The target was a histidine triad domain protein from Amygdalobacter, possibly a single domain of the full protein.

Its sequence was: MQVDDCLFCKMARNEIAVDKVYENDELFVINDIHPKAEVHQLIIFKEHYVNFMDPAISTQAGLQGLQALVNALPVLVEKDNLAKRGFRLVQNNGENAGQSVMHIHFHFLSDPKYRDQL

The starting binder, an 87-residue minibinder, was: GPKLFPIKVNVEQIYMAGSILNRNKKKVKVIEAKNPDQYAYKAIAPKKIIKEILKKLNIKEEEELVEKEDEYALIIIIDKKDYKPPS

Structure prediction before any mutation:
Amino acid sequence: MQVDDCLFCKMARNEIAVDKVYENDELFVINDIHPKAEVHQLIIFKEHYVNFMDPAISTQAGLQGLQALVNALPVLVEKDNLAKRGFRLVQNNGENAGQSVMHIHFHFLSDPKYRDQL
Amino acid sequence: GPKLFPIKVNVEQIYMAGSILNRNKKKVKVIEAKNPDQYAYKAIAPKKIIKEILKKLNIKEEEELVEKEDEYALIIIIDKKDYKPPS
């Protein structure tokens, strides 16, 4: 499902021209314009689920999106040579937990300084 | 350093500008905006790339692309009220 005034839905429909550094049937990846790490990419589902609390995410269609996410991660790791350094995958659920765009997306992050625990 | 070239953008425009810079391997750095109610970003880019951005964003280039300057410090400004970076 697509939402007319959603930023990420507009990107999925190609109404906003963005450089999609990776794309498959279920999701696309862009570089974050406001990076907070040496590698900061956004993995964005094409389908509009608000976040993990959206009832639609646990359906067959939502689970296909999650499988596509799992399949994409090795590709992203290889593109930036991150197998040894590693990465963080952060997804926020709710405004008070830091979610600012209400369309499910994952921050793919890698930085040498990420030696600290959460 | 390179002459500053400021532009003010909306949310759709910042993503279009960012995409052109990324495709051309130009790093975007977050900088401190003079106005605390704004975000500011800096990229060093050739005049050719800046012209491409201005055309894509429908911004008139009447101002200050001096013929003898090859590179500029593009300063991209957006109001915080209009833009919350994805988080």
């Amino acid at each position: 499902m697509q939402v007319d005034d959603c930023l990420f839905c507009k990107m999925a429909r190609n109404e906003i021209a963005v450089d999609k550094v990776y794309e498959n049937d279920e999701l696309f990846v862009i570089n974050d314009i406001h990076p907070k790490a040496e590698v900061h990419q956004l993995i964005i589902f094409k389908e509009h689920y608000v976040n993990f609390m959206d009832p639609a995410i646990s359906t067959q269609a939502g689970l296909q999106g999650l499988q596509a996410l799992v399949n994409a991660l090795p590709v992203l790791v290889e593109k930036d040579n991150l197998a040894k350094r590693g990465f963080r995958l952060v997804q926020n659920n709710g405004e008070n937990a830091g979610q600012s765009v209400m369309h499910i997306h994952f921050h793919f992050l890698s930085d040498p300084k990420y030696r600290d625990q959460l | 350093g390179p002459k500053l070239f400021p532009i003010k953008v909306n949310v759709e425009q910042i993503y279009m500008a960012g995409s052109i810079l990324n495709r051309n391997k130009k790093k975007v750095k977050v900088i401190e905006a003079k106005n605390p109610d704004q975000y500011a970003y800096k990229a060093i880019a050739p005049k050719k790339i800046i012209k491409e951005i201005l055309k894509k964003l429908n911004i008139k280039e009447e101002e200050e692309l001096v013929e003898k300057e090859d590179e500029y410090a593009l300063i991209i400004i957006i109001d915080k009220k209009d833009y919350k970076p994805p988080s």

The site ran from the target's helical Leu7 and Met11, across Val18 and Asp19, past the Ile33–His34 loop to Ser100 and His105. The binder met it with its first helix, two strands and its tail. Every structure here was predicted, and every verdict on binding was computed from those structures, not measured. Each design was compared with the best so far, the incumbent, and all mutations were in the binder.

We began with tyrosine 15 to tryptophan and asparagine 22 to arginine, and predicted binding increased. In the first helix, Trp15 covered the same greasy target patch as tyrosine (Leu7, Met11, Val18, Ile30 and Ile33), perhaps filling it better. Arg22 reached beyond the target's Asn31 to Ile33 and Pro35, and hydrogen-bonded to the Asp32 backbone. Both mutations were carried forward.

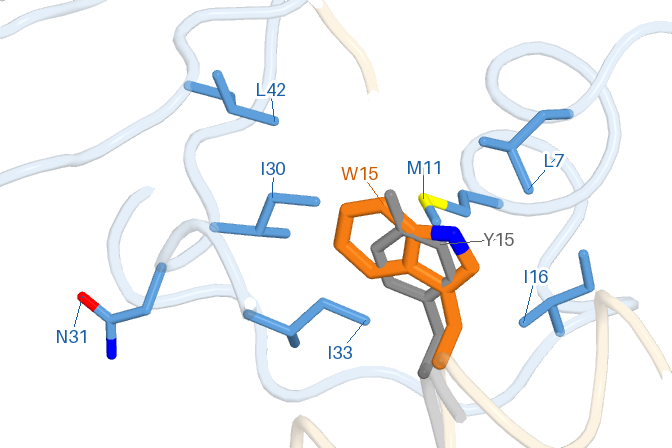
Tyrosine 15 to tryptophan, with the old side chain gray, the new one orange, and target residues including Leu7, Met11 and Ile33 blue. Each close-up shows one of several predicted models, with close polar atoms joined by dashes; some don't hold up in repeat predictions, and the text doesn't count them.

With lysine 84 to arginine and serine 87 to arginine, the model left affinity about where it was. In the tail, Arg84 gained a salt bridge to the target's Glu95, while Arg87 lost some of serine's hydrogen bonds to Ser100. Gain and loss may have cancelled, and the incumbent stayed.

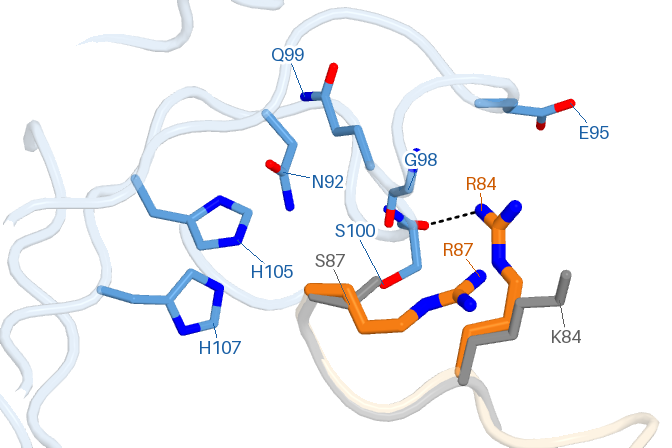
Lysine 84 and serine 87 to arginine, near the target's Glu95, Gly98 and Ser100.

Tryptophan 15 to valine with methionine 16 to leucine loosened binding in the modeled complex. Leu16 still lay against the target's Ala17, but Val15 lost Ile30 and Ile33. Valine was probably too small to span the patch.

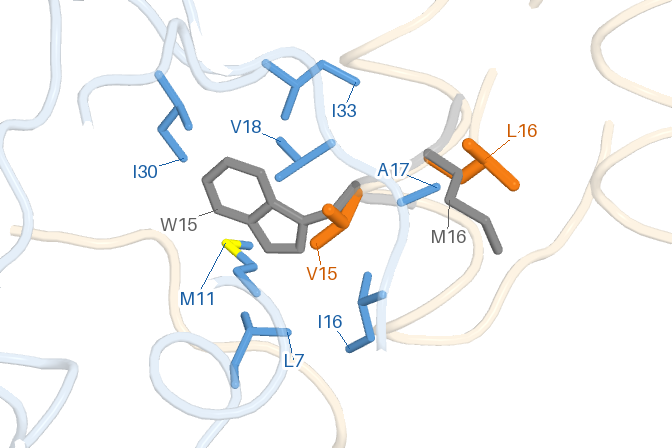
Tryptophan 15 to valine and methionine 16 to leucine, by the target's Ala17, Ile30 and Ile33.

After proline 85 to leucine and serine 87 to glutamine, predicted affinity was lower. Leu85 kept proline's contacts, but Gln87 held the target's Ser100 and His105 only through its backbone and lost Gly98. Serine's short hydroxyl seemed the better fit.

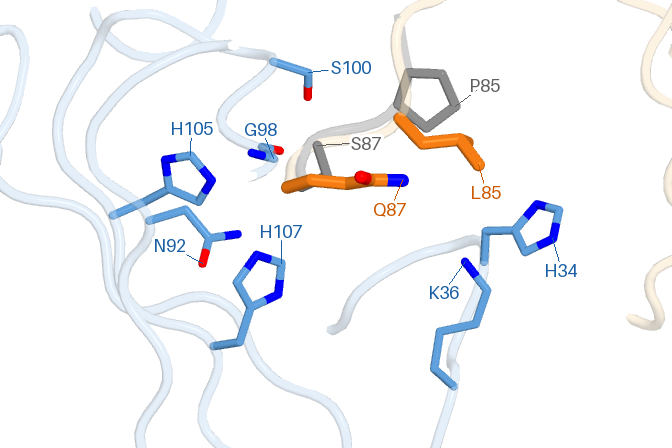
Proline 85 to leucine and serine 87 to glutamine, near the target's His34, Ser100 and His105.

In the design with isoleucine 14 to tyrosine and arginine 23 to lysine, the computed interaction was strengthened. Tyr14 kept the target's Ile33 and added packing and a hydrogen bond to His34, which the binder's Glu32 now also engaged. Lys23 still touched the target's Asp19 but lacked arginine's salt bridge, so the gain plausibly arose around His34. This became the incumbent.

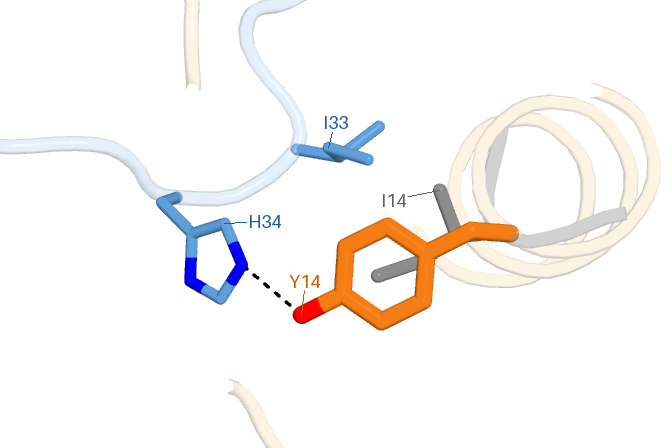
Isoleucine 14 to tyrosine, beside the target's Ile33 and His34.

For lysine 23 to glutamate with glutamate 32 to arginine, the prediction was a large decrease in binding. Glu23 put a negative charge beside the target's Asp19, a likely repulsion. On the second strand, Arg32 gave up the target's His34 and found no stable partner.

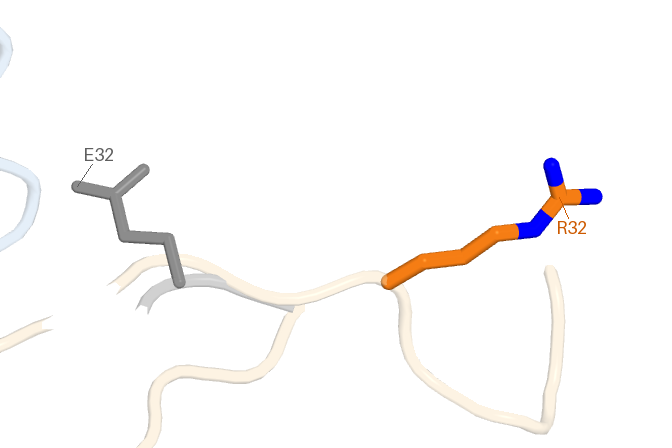
Glutamate 32 to arginine, with the old binder laid onto the new pose and no target residue near enough to draw.

The model suggested that methionine 16 to proline with proline 86 to glutamate left affinity far lower. It could not place the binder reliably, so there were no new contacts to read. Proline may have disrupted the helix, and glutamate would bring a charge to where Pro86 had nestled among the target's Phe8, Leu42 and Val101.

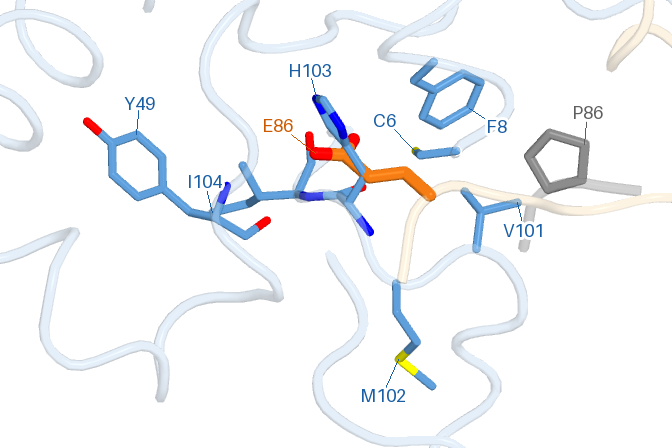
Proline 86 to glutamate, laid onto the earlier pose near the target's Phe8 and Val101.

Tyrosine 14 to phenylalanine with serine 19 to tryptophan greatly loosened modeled binding, again without a trustworthy pose. Phenylalanine lacked the hydroxyl to bond with the target's His34. Tryptophan may have been too bulky where serine had touched the target's Val18 and bonded to the Asp19 backbone.

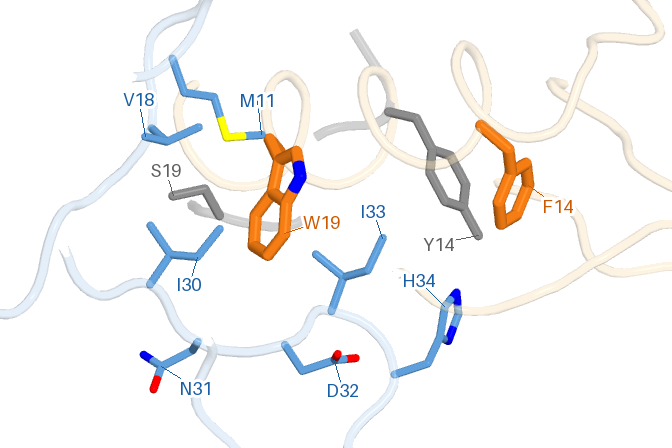
Tyrosine 14 to phenylalanine and serine 19 to tryptophan, near the target's Val18, Ile33 and His34.

After methionine 16 to valine and serine 19 to arginine, expected affinity was much lower. Val16 only grazed the target, and Arg19 lay against its Ala17 and Val18 without serine's hydrogen bond. The binder's Arg22 also lost most of its contacts, suggesting that the helix had shifted.

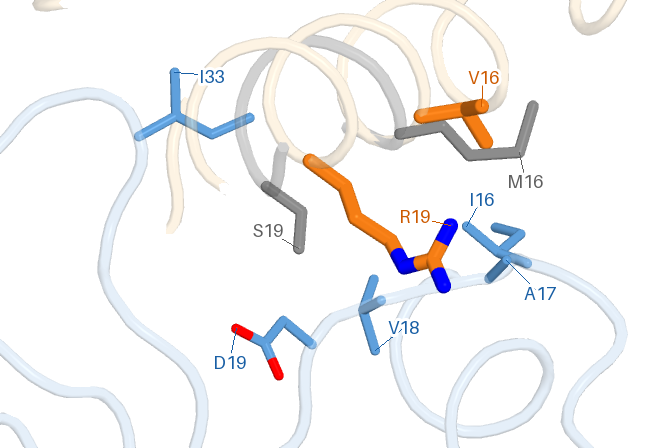
Methionine 16 to valine and serine 19 to arginine, by the target's Ala17, Val18 and Asp19.

With methionine 16 to leucine and lysine 23 to glutamate, the predicted interaction was greatly weakened. Leu16 and Glu23 all but lost the target's Ala17 and Asp19, respectively. An acid facing an acid was again a suspect, though leucine may have shared the blame.

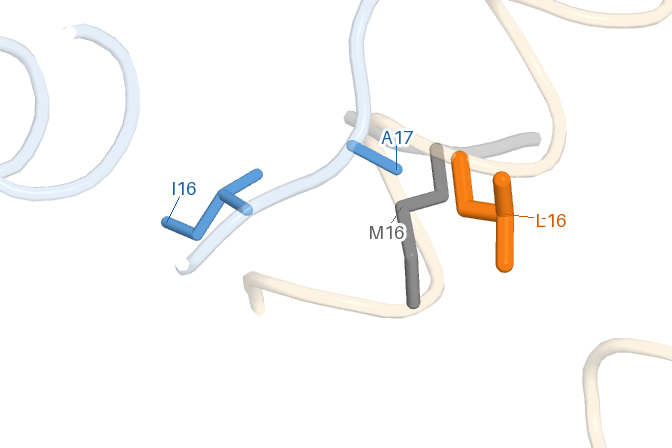
Methionine 16 to leucine, beside the target's Ile16 and Ala17.

Lysine 23 to leucine with proline 86 to isoleucine brought a decrease in computed binding. Leu23 still touched the target's Asp19, but offered it no positive charge. Ile86 kept the target's Phe8 and Leu42 and traded Val101 for His105, while the binder's Glu32 let go of His34. Any of these shifts could have mattered.

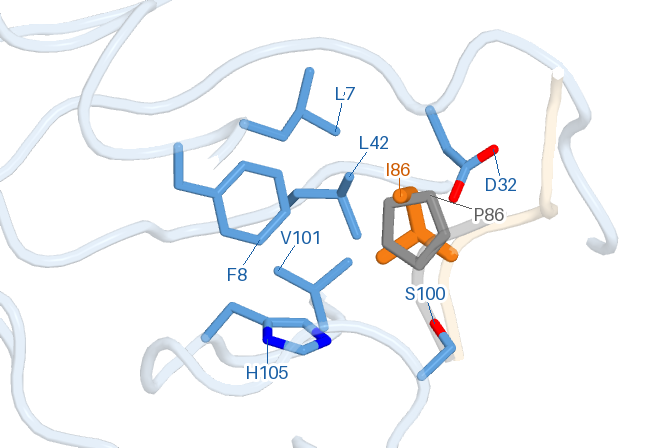
Proline 86 to isoleucine, among the target's Phe8, Leu42, Val101 and His105.

Tyrosine 14 to aspartate with glutamate 32 to aspartate left predicted affinity about the same. Asp14 lost the ring's packing but still hydrogen-bonded to the target's His34. Asp32 fell out of contact, while the binder's Tyr39 took up a bond to that histidine. His34 apparently accepted different partners, and the incumbent stood.

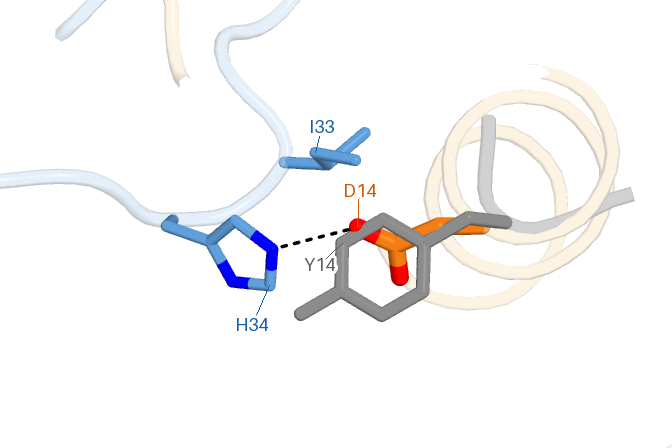
Tyrosine 14 to aspartate, beside the target's Ile33 and His34.

The modeled complex suggested that glutamate 12 to aspartate with tryptophan 15 to tyrosine loosened binding. Asp12 kept the target's Ile16 and gained a salt bridge to Lys10, but Tyr15 lost Val18 and Ile30. The smaller ring was the likelier cause.

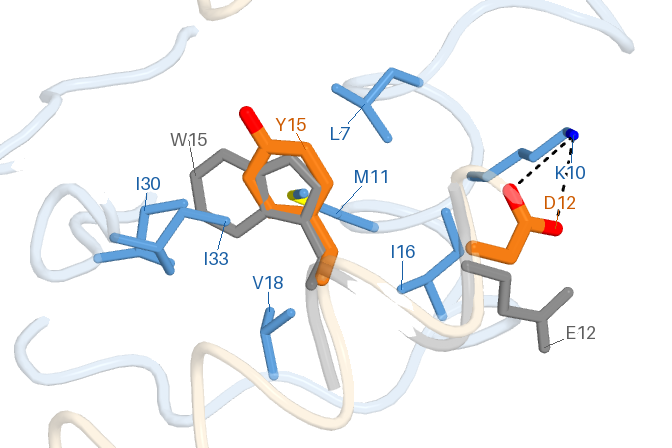
Glutamate 12 to aspartate and tryptophan 15 to tyrosine, near the target's Lys10, Val18 and Ile30.

After glutamate 12 to aspartate and arginine 22 to serine, computed affinity was essentially unchanged. Asp12 again paired with the target's Lys10. Ser22 exchanged arginine's broad reach for a hydrogen bond to Asn31, while the binder's Tyr41 picked up Ile33, perhaps compensating. Neither mutation was kept.

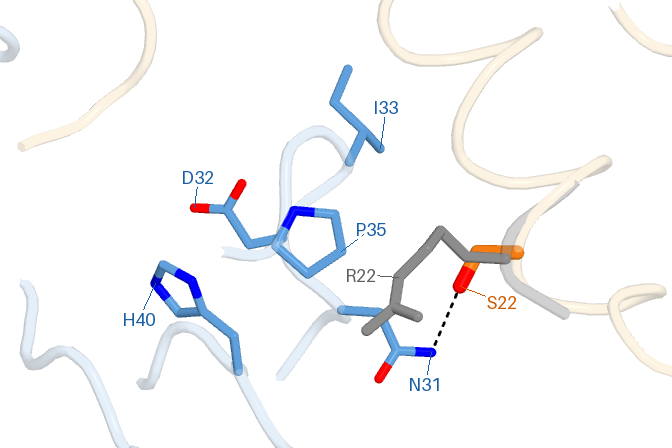
Arginine 22 to serine, near the target's Asn31, Ile33 and Pro35.

In the design with glutamate 32 to isoleucine and tyrosine 41 to glutamine, the modeled interaction was strengthened. Ile32 rested against the target's His34 without a hydrogen bond, and Gln41, on the third strand, largely withdrew from it. The binder's Tyr39 moved onto that histidine, and Arg22 switched its backbone bond from the target's Asp32 to Ile33. These contacts did not clearly explain the gain, but this became the incumbent.

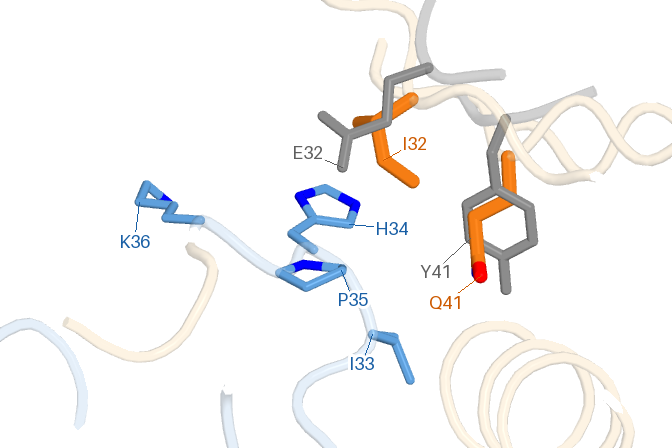
Glutamate 32 to isoleucine and tyrosine 41 to glutamine, by the target's Ile33 and His34.

For tyrosine 14 to isoleucine with arginine 22 to asparagine, predicted binding fell steeply. Ile14 kept the target's Ile33 but lost His34, as the binder's Ile32 did too, and Asn22 merely brushed Asn31 and Ile33. Two hydrogen bonds to one target loop had gone together, probably explaining the drop.

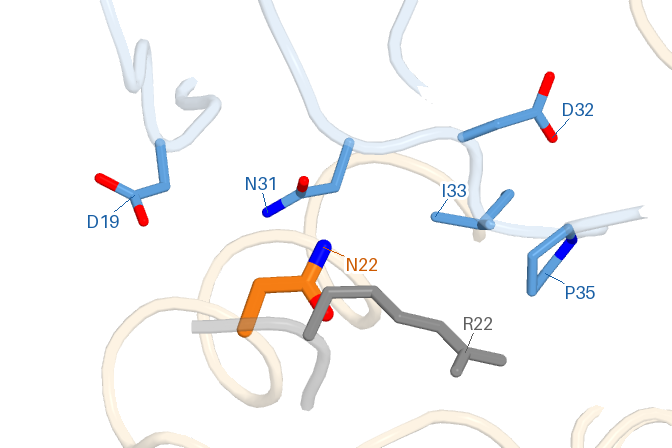
Arginine 22 to asparagine, near the target's Asn31, Ile33 and Pro35.

The model left affinity roughly where it was for glutamate 12 to glutamine with lysine 56 to isoleucine. Gln12 replaced the incumbent's salt bridge to the target's Lys10 with a hydrogen bond to the Glu15 backbone, apparently an even trade. Position 56, in the second helix, scarcely reached the target either way. The incumbent stayed.

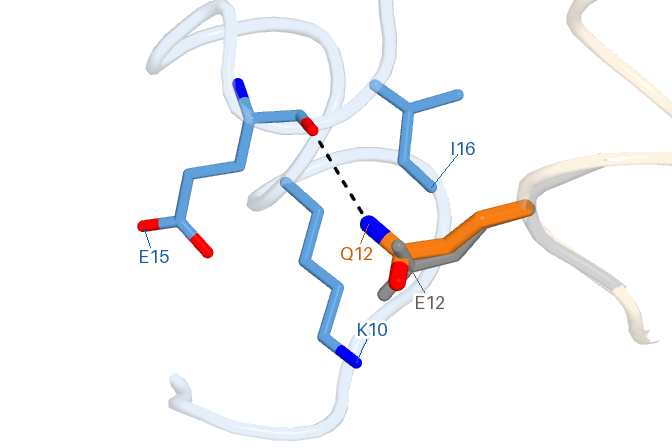
Glutamate 12 to glutamine, near the target's Lys10, Glu15 and Ile16.

Glutamate 12 to valine with tyrosine 39 to asparagine sharply loosened predicted binding, and no reliable pose emerged. Valine could not offer the target's Lys10 a polar partner, and asparagine removed a ring from His34, but their effects could not be separated.

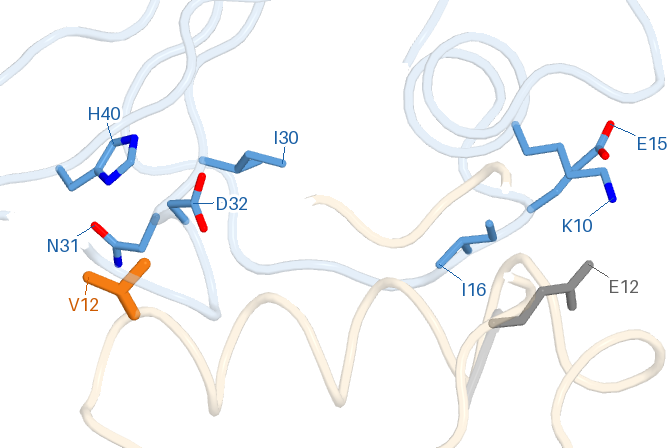
Glutamate 12 to valine, laid onto the earlier pose near the target's Lys10 and Ile16.

The best design therefore carried Tyr14, Trp15, Arg22, Lys23, Ile32 and Gln41. It had a confidently modeled interface and was predicted to bind far better than the start.

Its sequence was: GPKLFPIKVNVEQYWMAGSILRKNKKKVKVIIAKNPDQYAQKAIAPKKIIKEILKKLNIKEEEELVEKEDEYALIIIIDKKDYKPPS

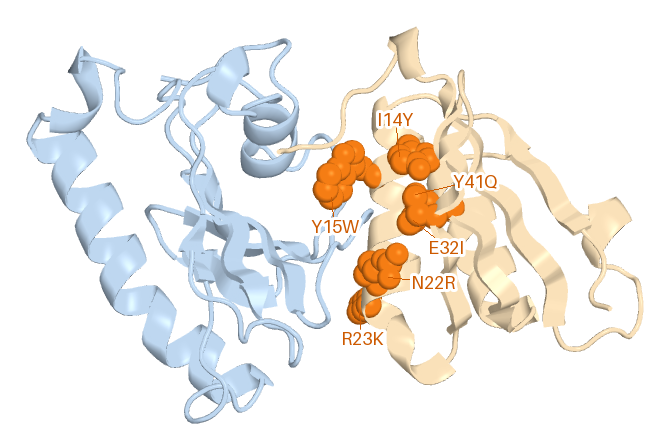
The final complex, with the target pale blue, the binder pale orange and the changed side chains as orange spheres.

So what did this target want? Mutations came in pairs, so these lessons were inferences. The predictions favored a large aromatic at binder position 15, over the target's Leu7, Met11, Val18, Ile30 and Ile33. They favored a hydrogen-bonding side chain at 14 for the target's His34, with the binder's Ile32 and Tyr39 packed alongside. Position 22 did best when it hydrogen-bonded to the target's Asn31–Ile33 stretch, position 12 when polar, and position 23 when positive, opposite the target's Asp19. They also favored keeping the binder's Met16 and small Ser19, and in the tail, Pro86 against the target's Phe8, Leu42 and Val101, and Ser87 at its Ser100. What they argued against was shrinking the binder's position 15, crowding 19, placing an acid at 23, or putting proline in the helix and charge at 86.